# Fitting a Minibinder to the Sheet Face of a DUF3805 Protein

The surface covered by the binder was an open face of β-sheet, rich in aliphatic and aromatic side chains and bordered by acidic loops and a helix. It belonged to a DUF3805 domain-containing protein from Alcanivoracaceae. All structures and effects on binding described here were computed predictions, not measurements.

Target sequence: MSDFNEIGWSLDVPEGWDAEDMDDVALFSNPDGVGVLQVAGMEKDVPVTPEDLDMLAEEQLAAGLRAERVIVGDFRGISFVQRSDEEFWQFWYLAADRLALVITYSCADEDRNEEIEQVREMIGSLALEQ

Starting binder: EEEDEEEELLEELIEKLEEAYENYIKQSPKIEDRFSGVKNTSVEKVIEQILITLIKLLILFYLSKVEEEEERRRRRRRRRRR

Here is the predicted structure of the unmutated complex.
């Protein structure tokens, strides 16, 4: 297990997973795995509100998907699962103080259970870095 | 005028969106190479989602700036009526 740190947040990276920093977005994947985890953040000048998270999630809310309220590490917010016959997507819209995170995991729907426990471990290790 | 401040923020937002797009075009071959071995994942959709995410976050940030400027204007107007 190794650490990945960005300005404002960090998470633990499981054995076998690679992390790639693309300026404003972090990408995580296992070369032998099935999916991709994306983490992006933005710091506001004022605290992030539930209304801010709803704005970020407007597409899922407008589609009638039910939000699951979550508390993961230092962050809290809402999560959505969006499945089709071909794809599995899970979205997290999270806040801690002034930092908003948008997190996405995607893979083929048939593979949705292959590495999800490791994804949950990564997201559960989220920490606010001050 | 005060509308000039909002126009300046919009121009800055547009510049940041253009920068995000240019960075994504530059990074796309690296992303495709990185994920060439990941079974059954559409790299094109991953790239698209990254761009959508950055656009949403930039918009949230700049809308927050506009709202702060409008609130300061309202407070100044209320003080002048005293």
């Amino acid at each position: 297990m190794s650490d990945f740190n960005e300005i404002g947040w960090s998470l633990d990276v499981p054995e076998g997973w690679d992390a790639e920093d693309m300026d404003d977005v972090a990408l995580f994947s296992n070369p032998d795995g099935v999916g991709v985890l994306q983490v992006a953040g933005m710091e506001k000048d004022v605290p992030v509100t539930p209304e801010d998270l709803d704005m970020l999630a407007e597409e899922q809310l407008a589609a009638g998907l039910r939000a699951e309220r979550v508390i993961v590490g230092d962050f809290r917010g809402i999560s959505f699962v969006q499945r089709s016959d071909e794809e599995f997507w899970q979205f997290w819209y999270l806040a801690a103080d002034r930092l908003a995170l948008v997190i996405t995991y995607s893979c083929a729907d048939e593979d949705r259970n292959e590495e999800i426990e490791q994804v949950r471990e990564m997201i559960g290790s989220l920490a606010l870095e001050q | 005028e005060e509308e000039d401040e909002e126009e300046e923020l919009l121009e800055e937002l547009i510049e940041k969106l253009e920068e995000a797009y240019e960075n994504y075009i530059k990074q796309s071959p690296k992303i495709e190479d990185r994920f060439s071995g990941v079974k059954n994942t559409s790299v094109e959709k991953v790239i698209e989602q990254i761009l959508i995410t950055l656009i949403k976050l930039l918009i949230l940030f700049y809308l927050s700036k506009v709202e702060e400027e409008e609130e300061r204007r309202r407070r100044r107007r209320r003080r002048r009526r005293r």

The 82-residue binder laid two helices and their connecting loop across this face. Each mutant was built on the baseline, the best design up to that point, and compared with it.

## p.Ile50Glu and p.Leu60Ile

The p.Ile50Glu, p.Leu60Ile mutant was predicted to form a looser complex than the starting design. In the second helix, binder Ile50 had rested against target Val25, Leu27 and Gln38, whereas glutamate reached only Val25. Binder Ile60 kept leucine's partners. A carboxylate beside a nonpolar patch seemed the likelier liability, although neither change was tested alone. Both were discarded.

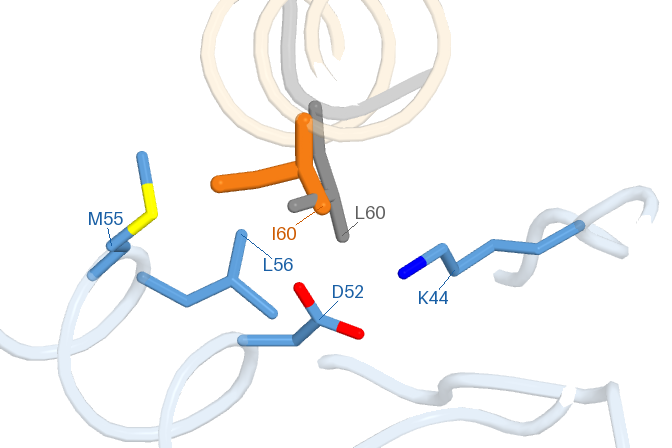
The p.Leu60Ile change beside target Asp52, Met55 and Leu56, with the old side chain gray, the new one orange and target residues blue. Dashes in these pictures mark polar contacts in a single prediction; some don't hold up in repeat predictions, and the text doesn't count them.

## p.Gln49Arg and p.Lys56Ala

Together, p.Gln49Arg and p.Lys56Ala were expected to lower affinity sharply. Binder Lys56 had held the target's helix through a salt bridge to Glu59 and a hydrogen bond to the Leu56 backbone. Alanine could form neither and touched target Val102 instead. Binder Arg49 gained a hydrogen bond to target Ser106, apparently too little compensation. The baseline stood.

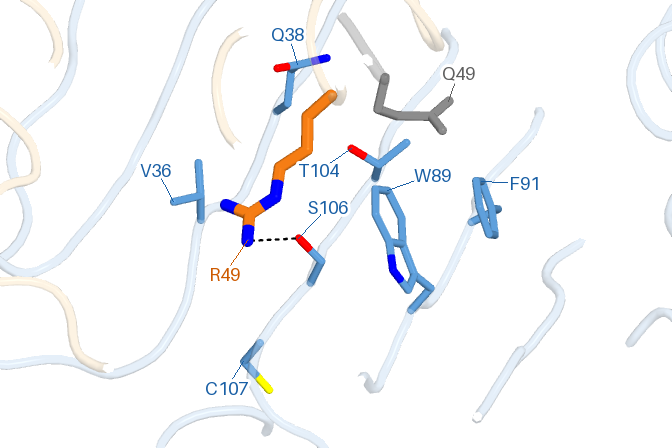
The p.Gln49Arg change among target Gln38, Trp89 and Ser106.

## p.Gln49Arg, p.Leu58Arg and p.Lys65Arg

Combining p.Gln49Arg, p.Leu58Arg and p.Lys65Arg made predicted binding weaker. Binder Arg49 and Arg58 formed salt bridges with target Glu59 and Asp24, respectively, while position 65 lost its bridge to target Asp45. Placing Arg58's charge against target Met42 may have cost more than the new pairs repaid. None of the changes was kept.

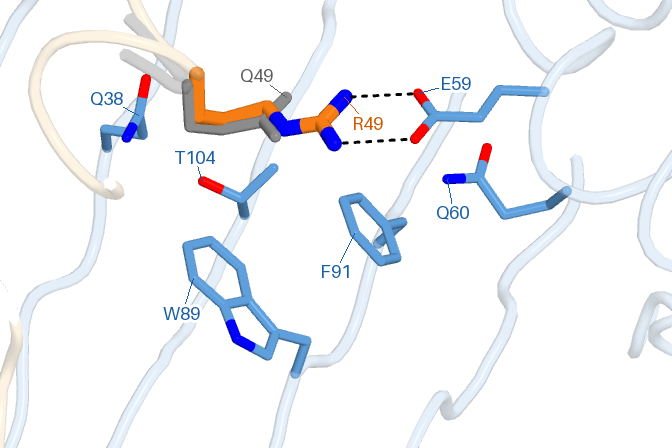
The p.Gln49Arg change near target Glu59, Trp89 and Phe91.

## p.Phe61Asp and p.Leu63Val

After p.Phe61Asp and p.Leu63Val, the binder was predicted to bind more tightly. These second-helix positions still touched target Met42 and Met55, respectively, and binder Lys65 lost its salt bridge to target Asp45, so the contacts did not explain the gain. Both changes entered the baseline.

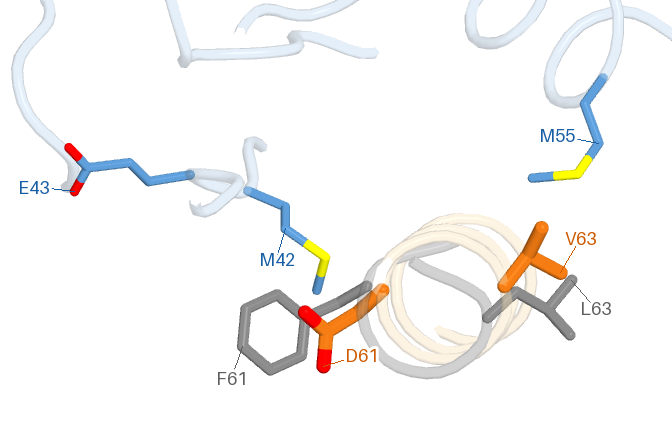
The p.Phe61Asp and p.Leu63Val changes with target Met42, Glu43 and Met55.

## p.Lys45Met and p.Ser64Trp

For p.Lys45Met with p.Ser64Trp, the prediction was worse binding. Binder Met45 stayed against target Glu87 and Trp89 but lacked the charge to pair with Glu87. The backbone of binder Val46 also lost its hydrogen bond to target Gln38. These losses may have outweighed the new tryptophan's contacts with target Met42, Glu43, Lys44 and Asp52. The mutant was set aside.

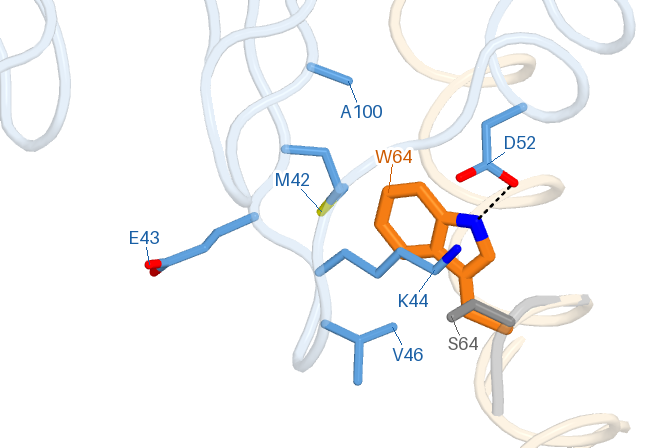
The p.Ser64Trp change beside target Met42, Glu43, Lys44 and Asp52.

## p.Ile31Met, p.Val38Ala and p.Ile50Ala

The changes p.Ile31Met, p.Val38Ala and p.Ile50Ala appeared to have little effect on modelled binding. In the first helix, binder Met31 preserved contact with target Met22 and Leu27. Binder Ala38 let go of target Val34 and Gly35, and Ala50 largely withdrew from target Val25 and Leu27, suggesting that nonpolar bulk was dispensable at both positions. The baseline was retained.

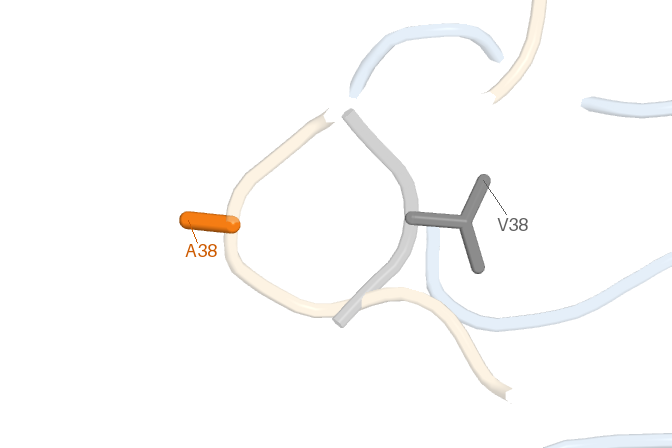
The p.Val38Ala change, with the old binder laid onto the new pose and no target residue near enough to draw.

## p.Phe35Leu, p.Gln49Arg and p.Glu68Gln

The mutant carrying p.Phe35Leu, p.Gln49Arg and p.Glu68Gln formed a tighter predicted complex than the baseline. Binder Arg49 lay along target Trp89 and Phe91 and paired with Glu59, using both its aliphatic stem and its charged tip. Binder Leu35 kept only target Val36, and Gln68 removed a negative charge near target Asp45. Since Arg49 had also appeared in weaker mutants, its companions probably mattered. All three changes were carried forward.

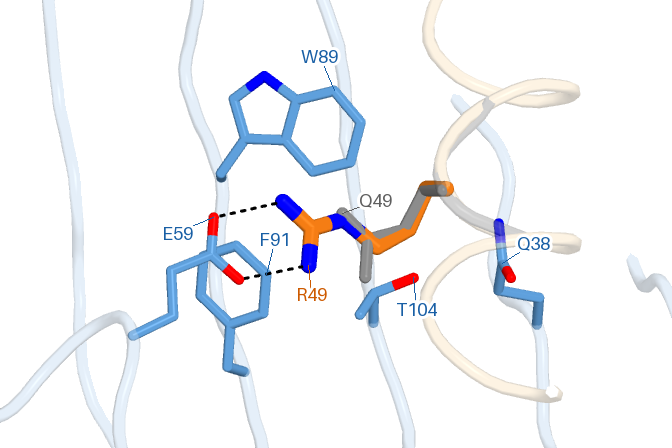
The p.Gln49Arg change among target Gln38, Glu59, Trp89 and Phe91.

## p.Ile50Tyr and p.Ile59Lys

The pair p.Ile50Tyr and p.Ile59Lys was expected to leave affinity essentially intact. Binder Tyr50 kept target Val25 and traded Leu27 for a hydrogen bond to the target's Met22 backbone, plausibly an even exchange. Binder position 59 made no lasting contact in either form. Neither change was adopted.

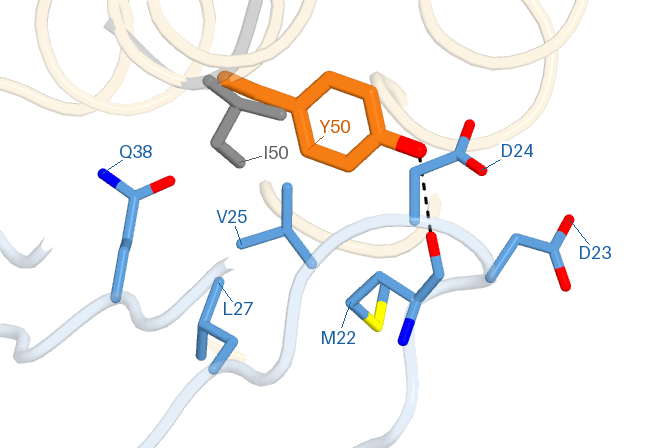
The p.Ile50Tyr change near target Met22, Val25 and Leu27.

## p.Arg34Ala, p.Arg49Gln and p.Ile50Tyr

Introducing p.Arg34Ala, p.Arg49Gln and p.Ile50Tyr made no clear difference to predicted binding. Removing the arginines broke salt bridges to target Glu20 and Glu59. New hydrogen bonds, including those from binder Tyr50 to the target's Met22 backbone and binder Lys56 to target Tyr93, may have compensated, or the bridges may have contributed little. The baseline kept both arginines and Ile50.

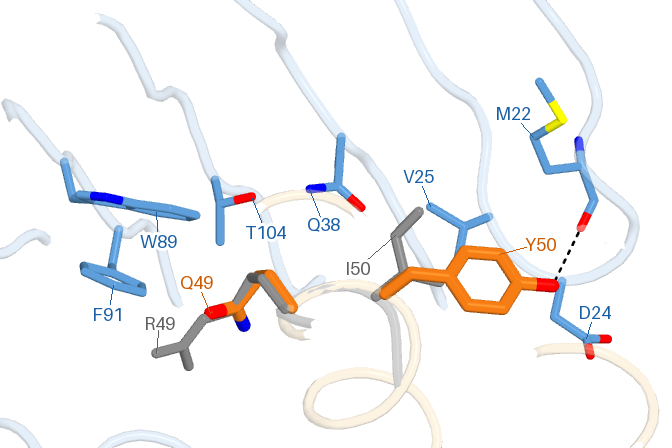
The p.Arg49Gln and p.Ile50Tyr changes with target Met22, Val25, Trp89 and Thr104.

## p.Arg34Ser, p.Val38Ala, p.Ser42Arg and p.Lys56Arg

After p.Arg34Ser, p.Val38Ala, p.Ser42Arg and p.Lys56Arg, the binder was predicted to bind more loosely. Binder Arg42 gained a salt bridge to target Glu87, but position 34 lost its bridge to target Glu20. Binder Arg56 paired with target Glu58 in place of Glu59 and gave up lysine's backbone hydrogen bond. Short side chains had been tolerated at binder positions 34 and 38, which cast suspicion on the new arginines or the combination. The baseline stood.

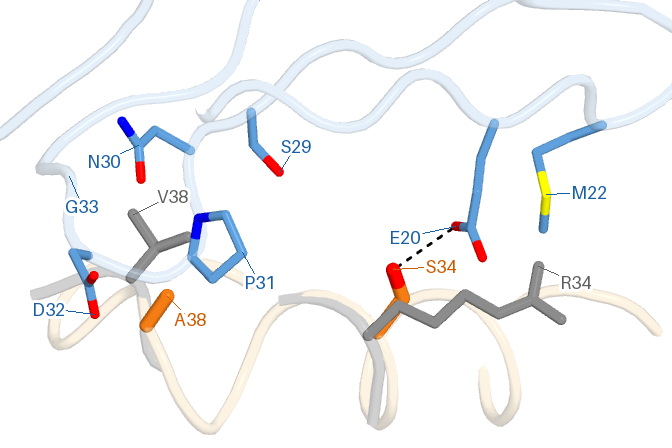
The p.Val38Ala and p.Arg34Ser changes near target Glu20, Asn30, Pro31 and Gly33.

## p.Val38Arg and p.Ser42Leu

For the loop changes p.Val38Arg and p.Ser42Leu, the prediction was much the same binding. Binder Arg38 hydrogen-bonded to target Ser29, and Leu42 settled against target Glu87, Trp89, Ser106 and Cys107. Backbone hydrogen bonds made by binder Lys39 and Val46 disappeared, perhaps cancelling these gains. Neither change was kept.

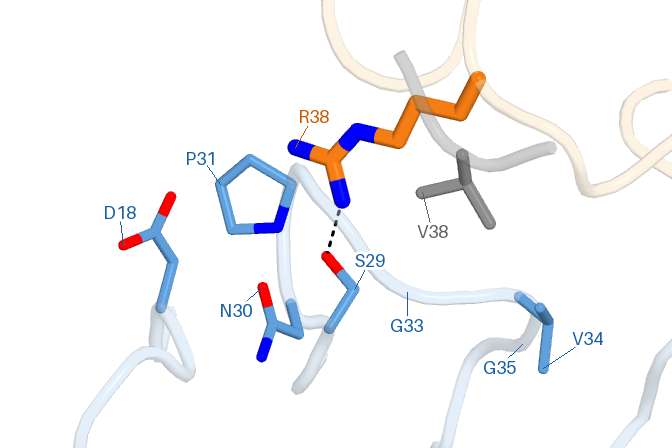
The p.Val38Arg change beside target Ser29, Pro31, Val34 and Gly35.

## p.Leu35Arg, p.Thr41Asn and p.Thr53Gly

The changes p.Leu35Arg, p.Thr41Asn and p.Thr53Gly appeared to impair modelled binding severely. Binder Arg35 brought a charge to nonpolar target Val36, while Gly53 nearly lost target Val102 and put a poor helix former in the middle of the second helix. Either could have been costly. Binder Asn41 gained a hydrogen bond to target Ser106, but binder Val46 lost its hold on target Val36 and Gln38. The mutant was discarded.

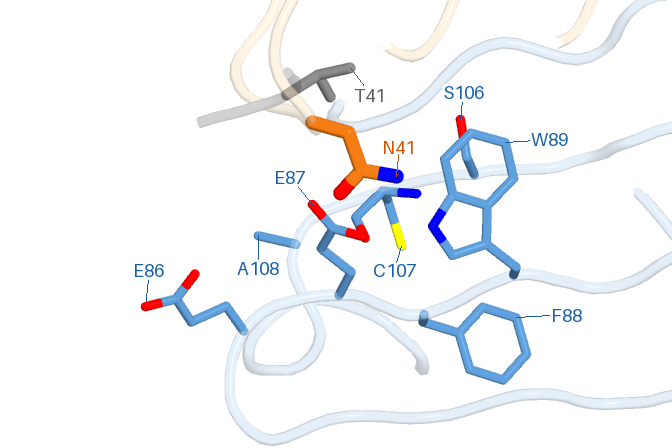
The p.Thr41Asn change near target Glu87, Ser106 and Cys107.

## p.Leu13Phe, p.Glu19Arg, p.Gln27Asn and p.Val38Arg

With p.Leu13Phe, p.Glu19Arg, p.Gln27Asn and p.Val38Arg, the predicted complex was tighter than the baseline's. The first helix now reached the target's N-terminus: binder Arg19 paired with target Asp3, and binder Ala20 met target Phe4. Binder Asn27 hydrogen-bonded to the target's Met22 backbone and Asp23, and Arg38 to the backbone of target Gly33 and Gly35. Binder Phe13 made no persistent contact. The added polar contacts plausibly helped, though no change could be credited alone. All four joined the baseline.

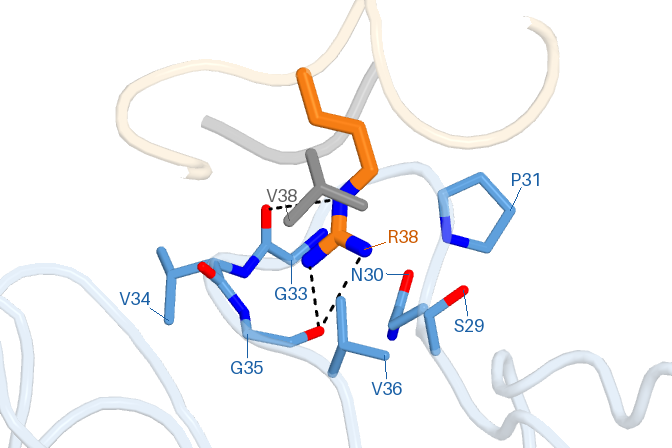
The p.Val38Arg change beside target Gly33, Val34 and Gly35.

## p.Ala20Asp, p.Lys26Asp, p.Ser42Asn and p.Leu58Phe

Together, p.Ala20Asp, p.Lys26Asp, p.Ser42Asn and p.Leu58Phe were expected to lower affinity greatly. Binder Asp20 sat near target Asp24, and position 26 lost its salt bridge to target Asp23, suggesting repulsion from this acidic loop. Binder positions 20 and 58 also left target Phe4. A hydrogen bond from binder Asn42 to target Glu87 did not rescue the mutant, which was dropped.

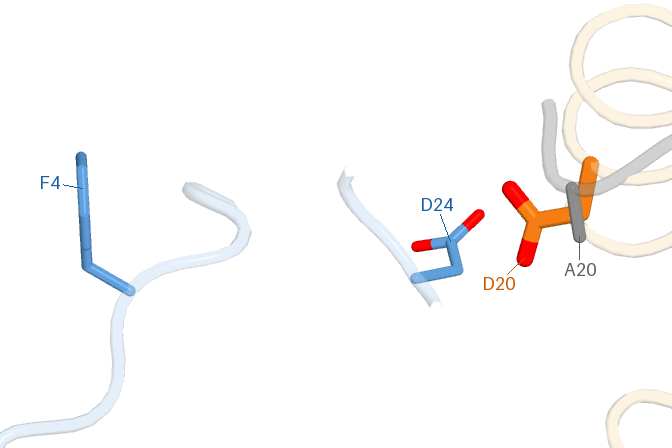
The p.Ala20Asp change with target Phe4 and Asp24.

## p.Ser42Leu, p.Ile50Tyr and p.Leu58Thr

Combining p.Ser42Leu, p.Ile50Tyr and p.Leu58Thr left predicted binding about the same. Binder Leu42 touched target Ser106 and Cys107, and Tyr50 hydrogen-bonded to the backbone of target Met22 and Asp23. These gains may have balanced losses at the target's N-terminus, where binder Thr58 no longer reached Phe4 and the first helix released Asp3 and Phe4. The baseline was unchanged.

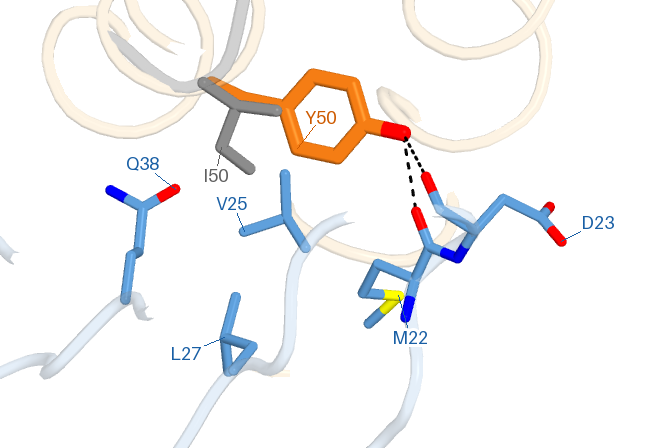
The p.Ile50Tyr change near target Met22, Asp23 and Val25.

## p.Arg19Ala, p.Ala20Val, p.Arg38Val and p.Arg49Phe

For p.Arg19Ala, p.Ala20Val, p.Arg38Val and p.Arg49Phe, the prediction was far worse binding. The departing arginines took with them salt bridges to target Asp3 and Glu59 and hydrogen bonds to target Gly33 and Gly35. Binder Phe49 still lay against target Trp89 and Phe91, but Val20 lost target Phe4. Each of those bridges had been lost before without a net penalty, so the damage may have been cumulative. No change was kept.

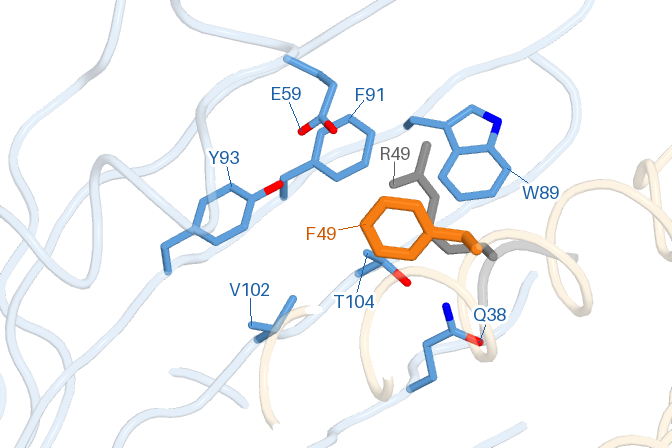
The p.Arg49Phe change among target Glu59, Trp89, Phe91 and Val102.

## p.Arg38Glu, p.Leu54Lys, p.Leu57Lys and p.Asp61Met

The changes p.Arg38Glu, p.Leu54Lys, p.Leu57Lys and p.Asp61Met appeared to weaken modelled binding drastically. Binder Leu57 had nestled among target Phe4, Ala40, Gly41, Met42, Leu56 and Val102. Lysine kept only Met42, probably because this nonpolar pocket could not accommodate a charge. Binder Glu38 could not donate arginine's hydrogen bonds. Although binder Lys54 paired with target Asp23 and Met61 retained target Met42, the mutant was set aside.

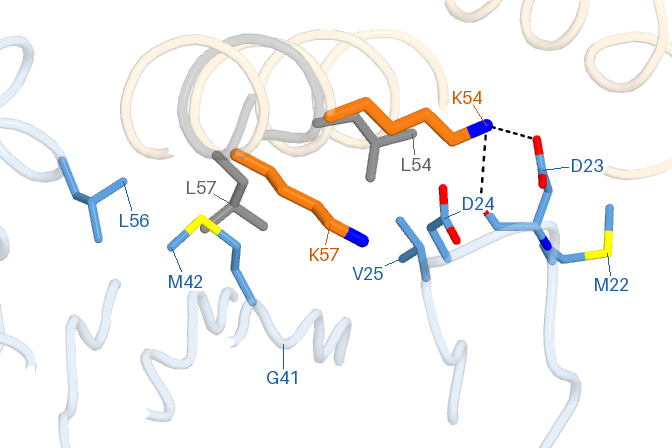
The p.Leu57Lys and p.Leu54Lys changes with target Asp23, Val25, Met42 and Leu56.

## The resulting design

The best design overall carried p.Leu13Phe, p.Glu19Arg, p.Gln27Asn, p.Phe35Leu, p.Val38Arg, p.Gln49Arg, p.Phe61Asp, p.Leu63Val and p.Glu68Gln. It was predicted to bind far better than the starting binder, and its interface was modelled with confidence.

Final binder: EEEDEEEELLEEFIEKLERAYENYIKNSPKIEDRLSGRKNTSVEKVIERILITLIKLLILDYVSKVEQEEERRRRRRRRRRR

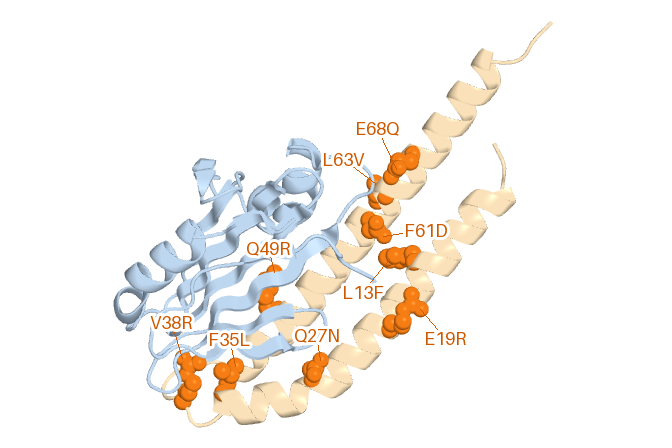
The final complex, with the target pale blue, the binder pale orange and side chains that differ from the start as orange spheres.

## What the predictions favored

Because changes always came in groups, preferences at single positions remained inferences. Over the sheet, the predictions favored uncharged packing: binder Leu57 in the pocket beside target Met42, Thr53 on target Val102, and Leu35 and Val46 on target Val36. Binder position 50 was more permissive, accepting isoleucine, alanine or tyrosine.

Around the rim, they favored well-placed cations and hydrogen-bond donors. Binder Lys45 paired with target Glu87, Lys56 and Arg49 with target Glu59, Lys26 with target Asp23, and Arg19 with target Asp3, while Asn27 and Arg38 engaged exposed target backbone. The bridges from Arg19 and Arg49 seemed individually expendable when other contacts formed.

The features to avoid were those seen in weaker mutants: charge at binder positions 35, 50 or 57, glycine at 53, acids at 20 and 26, replacement of Lys45 or Lys56, and removal of several interface arginines at once. An extra salt bridge or a bulkier side chain did not reliably improve predicted binding when existing contacts were lost along the way.